# Shaping a minibinder for a Hydra TRAF6-like protein

A protein surface that mixes greasy side chains, polar loops and charges of both signs is awkward to grip. A binder has to cover the nonpolar parts while making up for the water it strips from the polar ones. Here a 66-residue minibinder, two helices joined by a loop, faces that problem on TNF receptor-associated factor 6-A-like from Hydra vulgaris.

Target sequence: MESSDLEKYGGYNAQFLHELLDDYECPVCSMALREPVLTLCGHRLCFSCSEEIKKRNYGVLVCPLDKTILNSEKVFPDKFTERAILQLKVKCDNFLKSCQWTGELKTIN

Starting binder: SEEERKRMYREAIILYRILGGMIKEVRKLLREAEDPNGPESIRNRRILSALRDIRFDVFFLILALN

This is the structural model for those sequences.
């Protein structure tokens, strides 16, 4: 089943088996990075969060951590981080009571 | 004044962090929910959506205060 309207932007709202590394957390939505982009100033955010910042800021992307103004030449898809996050182990929503399944994030996305 | 602006900036940063913690807590409740389609989970998803929207607004407040 597809996600609810709550996931039109933002990262993965999954139950990770282990604590999520800080580098894999989006500073905008506080979730695991979905389609991460890497900024020239060295920070990562979800693609959809970067688009939402632009939508709310007159088409101008600003880095949420250091306020650097970022045009399209200063933002890059981060396929390495995307692949790493999709390989992280997750569990089903009711792991302790009704479901013992675990698996990689990419299998439920 | 410059001093008042700096105080409001620091307070906005604190608010941003508080909202981040609240978001993490609601995400935990959703992960641990016994019934992911029950009324508590539905309410928590609405709460999460609201918290994320508020946090976006606080981010732009921080930009304005800088």
């Amino acid at each position: 089943m597809e996600s609810s309207d709550l996931e039109k932007y933002g990262g993965y709202n999954a139950q990770f088996l282990h604590e999520l590394l800080d580098d894999y957390e989006c500073p905008v939505c506080s979730m695991a990075l979905r389609e991460p982009v890497l900024t020239l100033c060295g920070h990562r955010l979800c693609f959809s969060c970067s688009e939402e910042i632009k939508k709310r800021n007159y088409g101008v992307l600003v880095c949420p951590l250091d306020k650097t103004i970022l045009n399209s030449e200063k933002v890059f898809p981060d396929k390495f981080t995307e692949r790493a996050i999709l390989q992280l182990k997750v569990k089903c929503d009711n792991f302790l009571k009704s479901c013992q399944w675990t698996g990689e994030l990419k299998t439920i996305n | 004044s410059e001093e008042e602006r700096k105080r409001m900036y620091r307070e906005a940063i604190i608010l941003y962090r508080i909202l981040g913690g609240m978001i993490k807590e609601v995400r935990k409740l959703l992960r641990e929910a016994e019934d992911p389609n029950g009324p508590e989970s539905i309410r928590n998803r609405r709460i999460l959506s609201a918290l994320r929207d508020i946090r976006f607004d606080v981010f732009f407040l921080i930009l304005a205060l800088n």

All structures and binding effects here are computed, not measured in a laboratory. Every swap is in the binder, and each mutant is compared with the baseline, the best design so far. The first baseline is the starting binder, which has no reliable placement on the target.

## Mutant 1

Which binds more strongly, the baseline or a mutant with arginine 46 to proline, arginine 55 to proline and phenylalanine 60 to leucine?

The baseline is predicted to. Neither has a trustworthy pose, but proline lacks the backbone NH that helices rely on, so these swaps may distort the second helix.

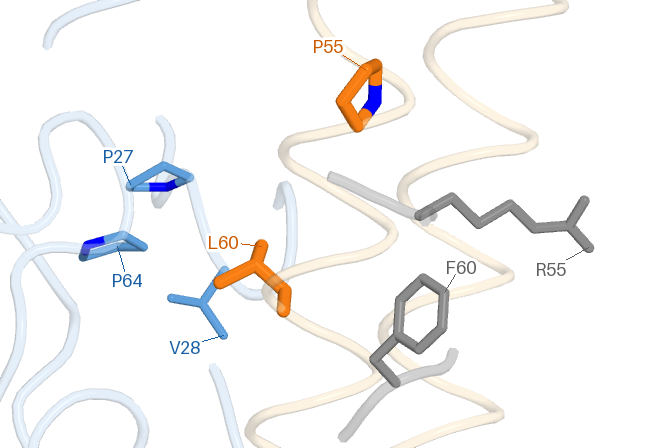
Phenylalanine 60 to leucine and arginine 55 to proline near target Pro27, Val28 and Pro64, with the old binder overlaid on the new pose, old side chains gray, new ones orange and target residues blue. Throughout, dashed lines are the polar contacts of just the one model drawn; some don't hold up in repeat predictions, and the text doesn't count them.

## Mutant 2

True or false: lysine 24 to leucine, phenylalanine 59 to tryptophan and leucine 63 to alanine together strengthen binding?

False; predicted binding weakens. The first helix loses a charge, while the second gains bulk at one position and loses it at another. With the pose unsettled, contacts offer no explanation.

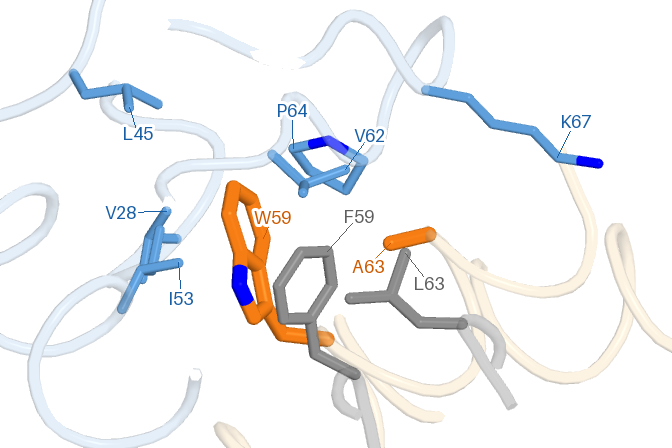
Phenylalanine 59 to tryptophan and leucine 63 to alanine near target Ile53, Val62, Pro64 and Lys67.

## Mutant 3

What happens to affinity with arginine 31 to asparagine, aspartate 53 to serine and phenylalanine 60 to aspartate?

Computed affinity falls. Trading a ring on the second helix for a charge may remove useful nonpolar surface, though no dependable pose supports this.

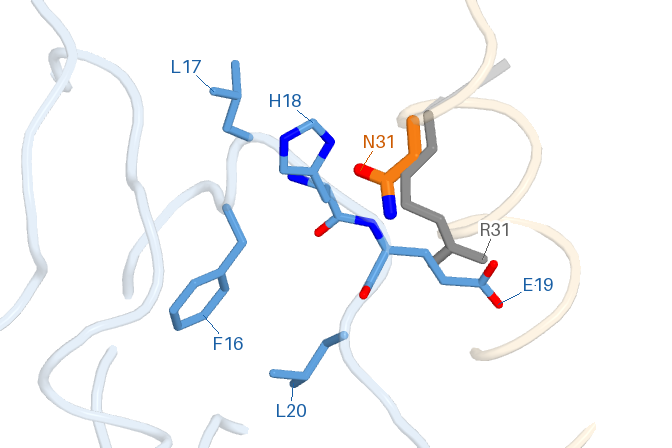
Arginine 31 to asparagine near target Phe16 through Leu20, with the old binder overlaid on the new pose.

## Mutant 4

Would glutamate 34 to leucine, phenylalanine 56 to aspartate and phenylalanine 60 to glutamate help or hurt?

They hurt the modelled interaction. The binder's loop loses a charge, and neighbouring rings on its second helix become acids, which are costly to bury. That could be the cause, but placement remains uncertain.

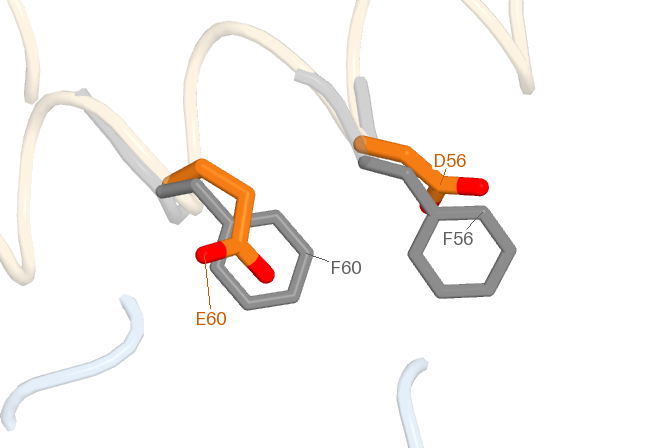
Phenylalanine 56 to aspartate and phenylalanine 60 to glutamate, with the old binder overlaid and no target residue close enough to draw.

## Mutant 5

Would you expect aspartate 35 to glutamate, arginine 45 to glutamate and asparagine 66 to threonine to help the binder engage?

No, predicted engagement seems unaffected. A longer loop acid, a reversed charge on the second helix and a new terminal residue leave the pose unresolved. The baseline stays.

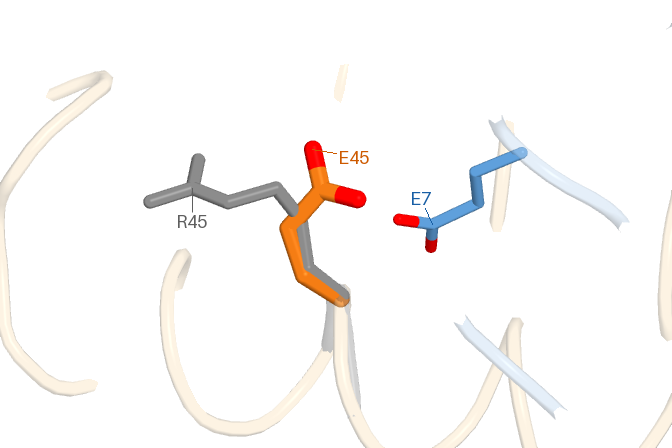
Arginine 45 to glutamate near target Glu7, with the old binder overlaid.

## Mutant 6

Which holds the target better, the baseline or a mutant with glycine 20 to isoleucine, glutamate 32 to aspartate and phenylalanine 59 to histidine?

The baseline, by prediction. The first helix gains a branched side chain and a shorter acid, and the second a more polar ring. No reliable contacts show which matters.

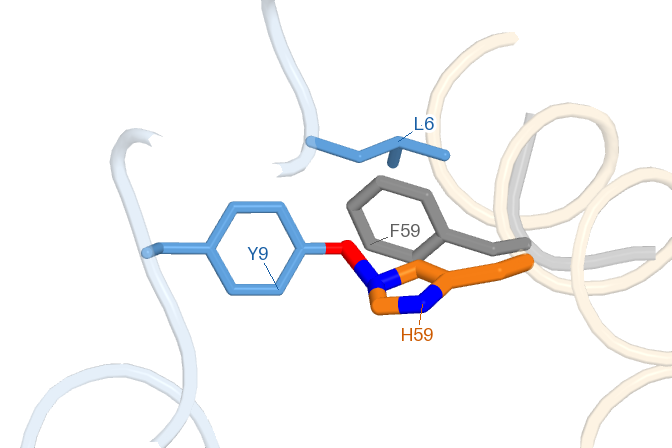
Phenylalanine 59 to histidine near target Leu6 and Tyr9, with the old binder overlaid.

## Mutant 7

True or false: glycine 20 to arginine, lysine 24 to tyrosine and arginine 52 to lysine improve binding?

False; modelled binding gets weaker. The first helix grows bulkier and position 52 stays positive, but the placement is too doubtful to explain the loss.

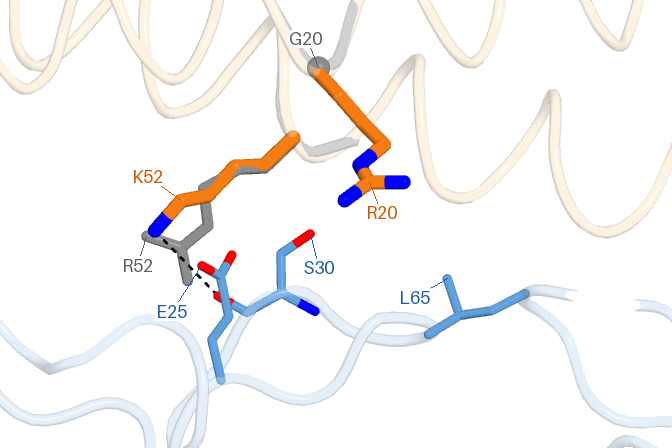
Arginine 52 to lysine and glycine 20 to arginine near target Glu25, Ser30 and Leu65, with the old binder overlaid.

## Mutant 8

How does affinity respond to lysine 24 to leucine, glutamate 34 to glutamine and aspartate 35 to tyrosine?

Predicted affinity holds steady. Removing these charges from the first helix and loop yields no clear pose, and the swaps are set aside.

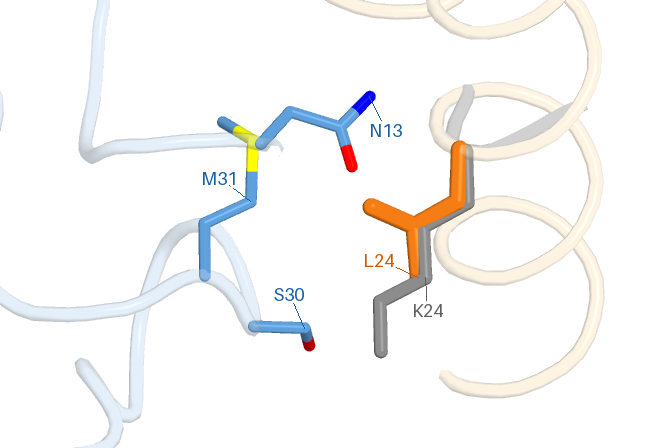
Lysine 24 to leucine near target Asn13, Ser30 and Met31, with the old binder overlaid.

## Mutant 9

Would lysine 24 to tyrosine, alanine 33 to serine and arginine 52 to methionine help or hurt?

Neither, really, in the prediction. Each helix sheds a positive charge and the loop gains a hydroxyl, without settling the pose. The starting binder remains the baseline.

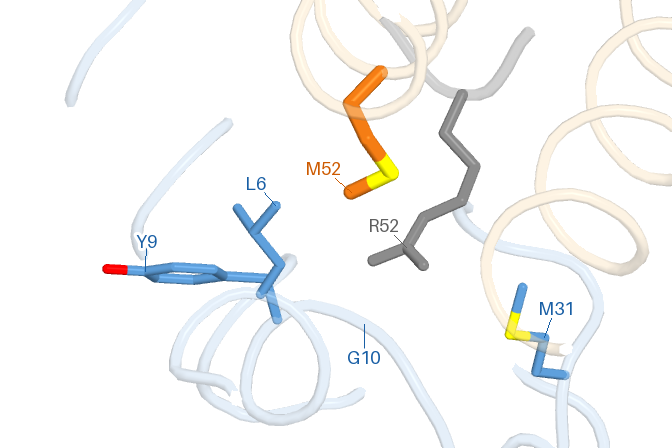
Arginine 52 to methionine near target Leu6, Tyr9, Gly10 and Met31.

## Mutant 10

Would you expect glutamate 2 to aspartate and arginine 27 to histidine to aid engagement?

Yes, the predicted gain is large, and this mutant becomes the baseline. The binder now takes a definite pose. On its first helix, His27 rests against target Asn13 and Met31, hydrogen bonds through its own backbone to Asn13, and bonds to the backbone of target Cys29.

Binder Asp2 makes no lasting contact, so histidine is the likelier cause, although neither swap is tested alone. Its compact ring may fit these target loops better than a long, charged arginine.

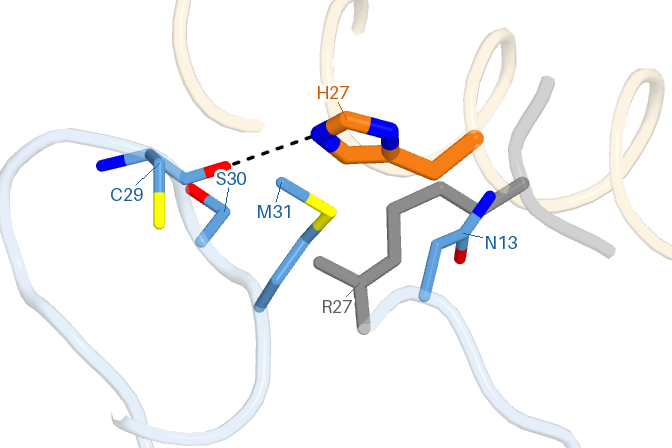
Arginine 27 to histidine near target Asn13, Cys29, Ser30 and Met31.

## Mutant 11

Which binds more strongly, the baseline or a mutant with isoleucine 23 to histidine and glutamate 34 to aspartate?

The baseline, by a wide predicted margin. Binder Ile23 only grazes target Cys29 and Ser30, whereas His23 lies against Cys29 and bonds to its backbone. Binder loop position 34, previously free, now brushes target Phe95 and Lys97.

Elsewhere, binder His27 trades its bond to target Cys29 for one to Asn13, binder Arg55 loses the backbone of target Pro27, and binder Arg52 nears the like-charged target Arg56. The new contact may cost more in rearrangement than it returns.

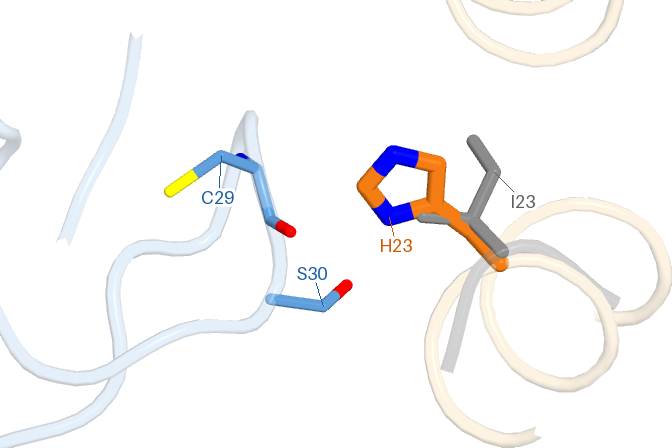
Isoleucine 23 to histidine near target Cys29 and Ser30.

## Mutant 12

True or false: arginine 45 to histidine, arginine 52 to threonine and phenylalanine 56 to valine strengthen binding?

False; computed binding is far weaker. Along the second helix, position 45 exchanges a salt bridge with target Glu7 for a hydrogen bond, and position 52 loses its bond to the backbone of target Tyr9. Binder Phe56 spans target Tyr9, Val28, Glu52, Ile53 and Arg56, but valine reaches only Tyr9 and Arg56. The pose shifts, and new hydrogen bonds elsewhere apparently cannot make up the losses.

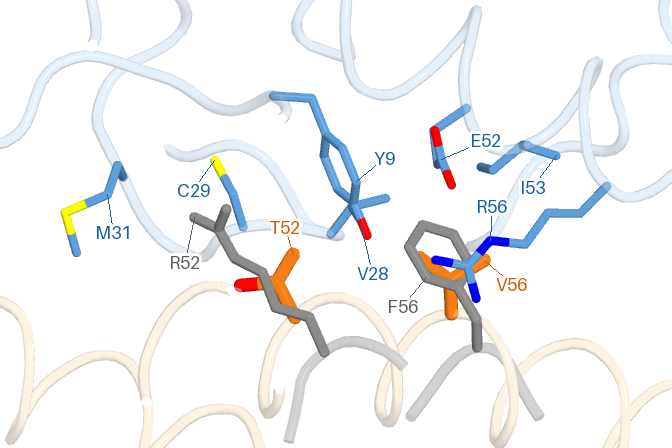
Phenylalanine 56 to valine and arginine 52 to threonine near target Tyr9, Val28, Glu52, Ile53 and Arg56.

## Mutant 13

What happens to affinity with tyrosine 9 to aspartate, arginine 52 to glutamine and leucine 63 to valine?

Predicted affinity rises, and all three swaps enter the baseline. Binder Gln52 stays against target Tyr9 but moves its hydrogen bond from that residue's backbone to the backbone of target Val28. A neutral amide may also sit more comfortably near target Arg56.

Binder Tyr16 gains a bond to the backbone of target Pro27, binder Arg55 gains one to target Ser30, and binder Phe59 reaches target Cys63. These gains seem to outweigh binder positions 9 and 63 largely releasing target Lys67, and binder His27 losing its bond to target Cys29.

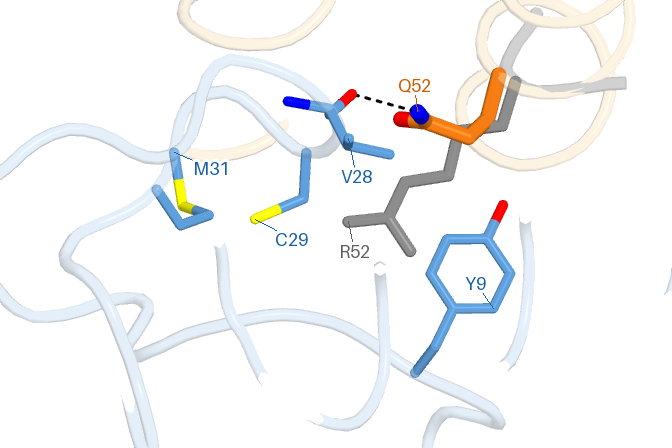
Arginine 52 to glutamine near target Tyr9, Val28, Cys29 and Met31.

## Mutant 14

Would lysine 24 to tyrosine and glutamate 34 to lysine help or hurt?

They hurt badly in the model, so the baseline stands. Binder Lys24 forms a salt bridge with target Glu25, while tyrosine merely skims target Ser30. Reversing the loop charge replaces a salt bridge to target Lys97 with packing against target Phe95. Binder Gln52 and Arg55 also lose bonds to target Val28 and Ser30, respectively. Lost charge pairing plausibly contributes.

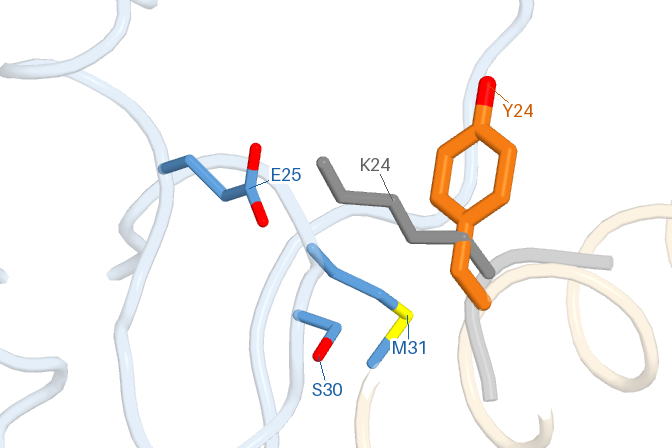
Lysine 24 to tyrosine near target Glu25, Ser30 and Met31.

## Mutant 15

Would you expect alanine 33 to glutamate, phenylalanine 59 to leucine and phenylalanine 60 to methionine to help?

No, they are predicted to hinder engagement. Binder Phe59 covers target Val62, Cys63 and Pro64, whereas leucine meets Ile53 and Pro64. Binder Phe60 lies across target Ile53, Arg56 and Asn57, of which methionine keeps only Asn57. The loop swap gives up a faint touch on target Asn94. Broad rings probably cover this patch better than aliphatic chains.

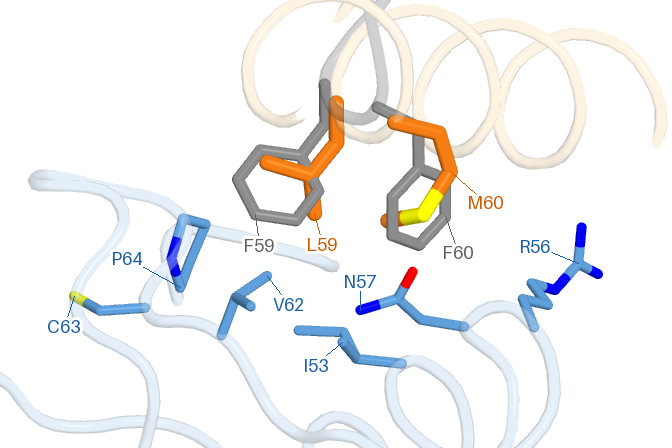
Phenylalanine 59 to leucine and phenylalanine 60 to methionine near target Ile53, Arg56, Asn57 and Val62 through Pro64.

## Mutant 16

Which binds more strongly, the baseline or a mutant with glycine 20 to histidine, arginine 55 to glutamate and phenylalanine 59 to valine?

The baseline is computed to be far stronger. Binder Arg55 hydrogen bonds to target Ser30 and the backbone of Pro27 and Val28. Glutamate, unable to donate to carbonyls, simply leans on Val28. Binder Val59 scarcely reaches target Ile53 and Pro64. New bonds from binder His20 to target Glu25 and the Pro27 backbone appear insufficient to compensate.

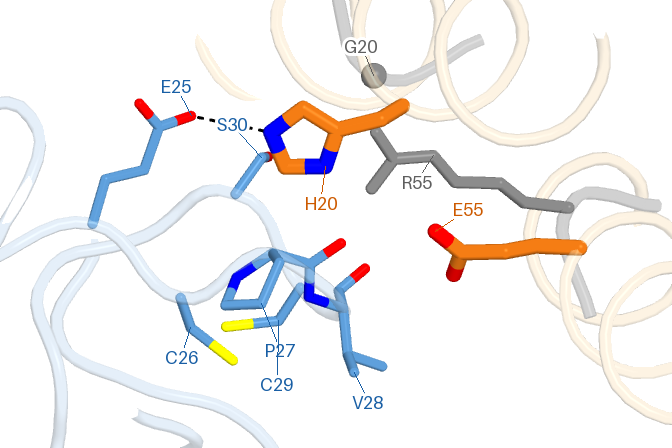
Glycine 20 to histidine and arginine 55 to glutamate near target Glu25 through Ser30.

## Mutant 17

True or false: phenylalanine 56 to leucine, phenylalanine 60 to leucine and asparagine 66 to aspartate tighten binding?

False; predicted binding drops sharply. Binder position 56 picks up target Ile53 but loses Tyr9 and Val28, and position 60 loses target Ile53. Binder Gln52 also gives up its bond to target Val28. The terminal aspartate adds a salt bridge to target Lys67 without rescuing the design, suggesting that ring size and shape matter beyond greasiness.

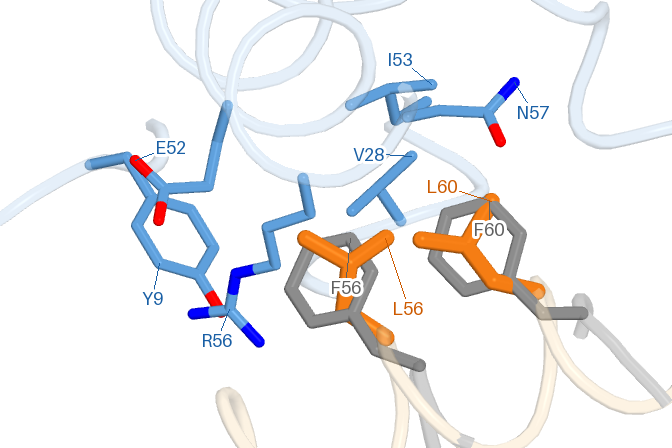
Phenylalanines 56 and 60 to leucine near target Tyr9, Val28, Ile53, Arg56 and Asn57.

## Mutant 18

How does affinity respond to isoleucine 23 to methionine, glutamate 34 to proline and isoleucine 62 to glutamine?

Modelled affinity rises, giving a new baseline. Binder Met23 settles against target Cys29, which the shorter isoleucine hardly reaches. Binder Gln62 keeps the contact with target Lys67 and adds a hydrogen bond, as suits an amide beside an amine.

Binder Pro34 forfeits the salt bridge to target Lys97, which therefore seems dispensable. Meanwhile, binder Glu32 bonds to target Asn94, binder His27 extends onto target Ser30, and binder Phe59 onto target Lys67. No swap can be credited alone.

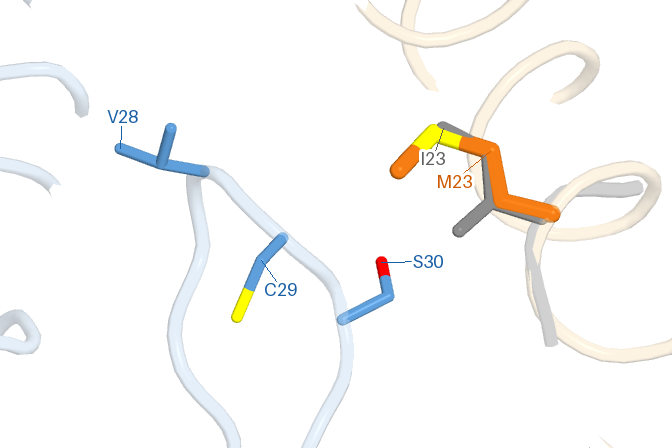
Isoleucine 23 to methionine near target Val28, Cys29 and Ser30.

## Mutant 19

Would phenylalanine 56 to aspartate and glutamine 62 to tyrosine help or hurt?

They hurt severely in the prediction, and the binder no longer has a credible pose. The swaps remove the ring lying against target Tyr9, Val28, Glu52 and Arg56, and the amide bonded to target Lys67. A small acid probably suits the neighbourhood of Val28 and Glu52 poorly, though tyrosine may share the blame.

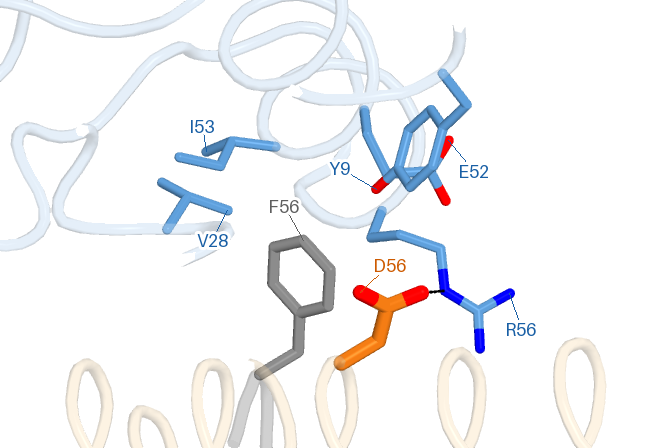
Phenylalanine 56 to aspartate near target Tyr9, Val28, Glu52, Ile53 and Arg56.

## What this target asks of a binder

Mutant 18 is the best design overall, predicted to bind far better than the start. It carries the swaps from mutants 10, 13 and 18.

Final binder: SDEERKRMDREAIILYRILGGMMKEVHKLLREAPDPNGPESIRNRRILSALQDIRFDVFFLQVALN

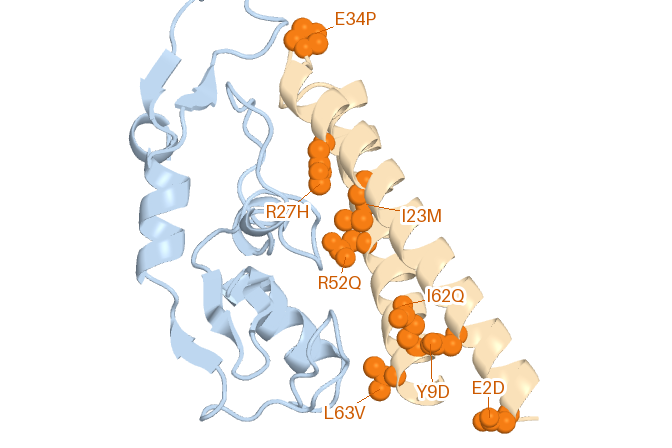
The final complex, with the target pale blue, the binder pale orange and side chains that differ from the start as orange spheres.

The predictions favor phenylalanines at binder positions 56, 59 and 60, covering the target from Tyr9 and Val28 across Ile53 and Arg56 to Pro64. Beside them, they favor hydrogen bond donors for the target's backbone at Pro27 and Val28, supplied by binder Tyr16, Gln52 and Arg55.

On the first helix, the preferred design has a compact histidine at 27 against target Asn13 and Met31, a flexible methionine at 23 against target Cys29, and Arg31 bonding to target Asn13 and Gln15. Complementary polar groups complete the interface: binder Lys24, Glu32, Asp53 and Gln62 meet target Glu25, Asn94, Arg56 and Lys67, respectively.

Because the swaps come in groups, these preferences are inferences. The predictions argue against shrinking or charging the phenylalanines, replacing binder Arg55, enlarging binder Gly20, or accepting a new polar contact at the expense of the aromatic packing and the backbone bonds around it.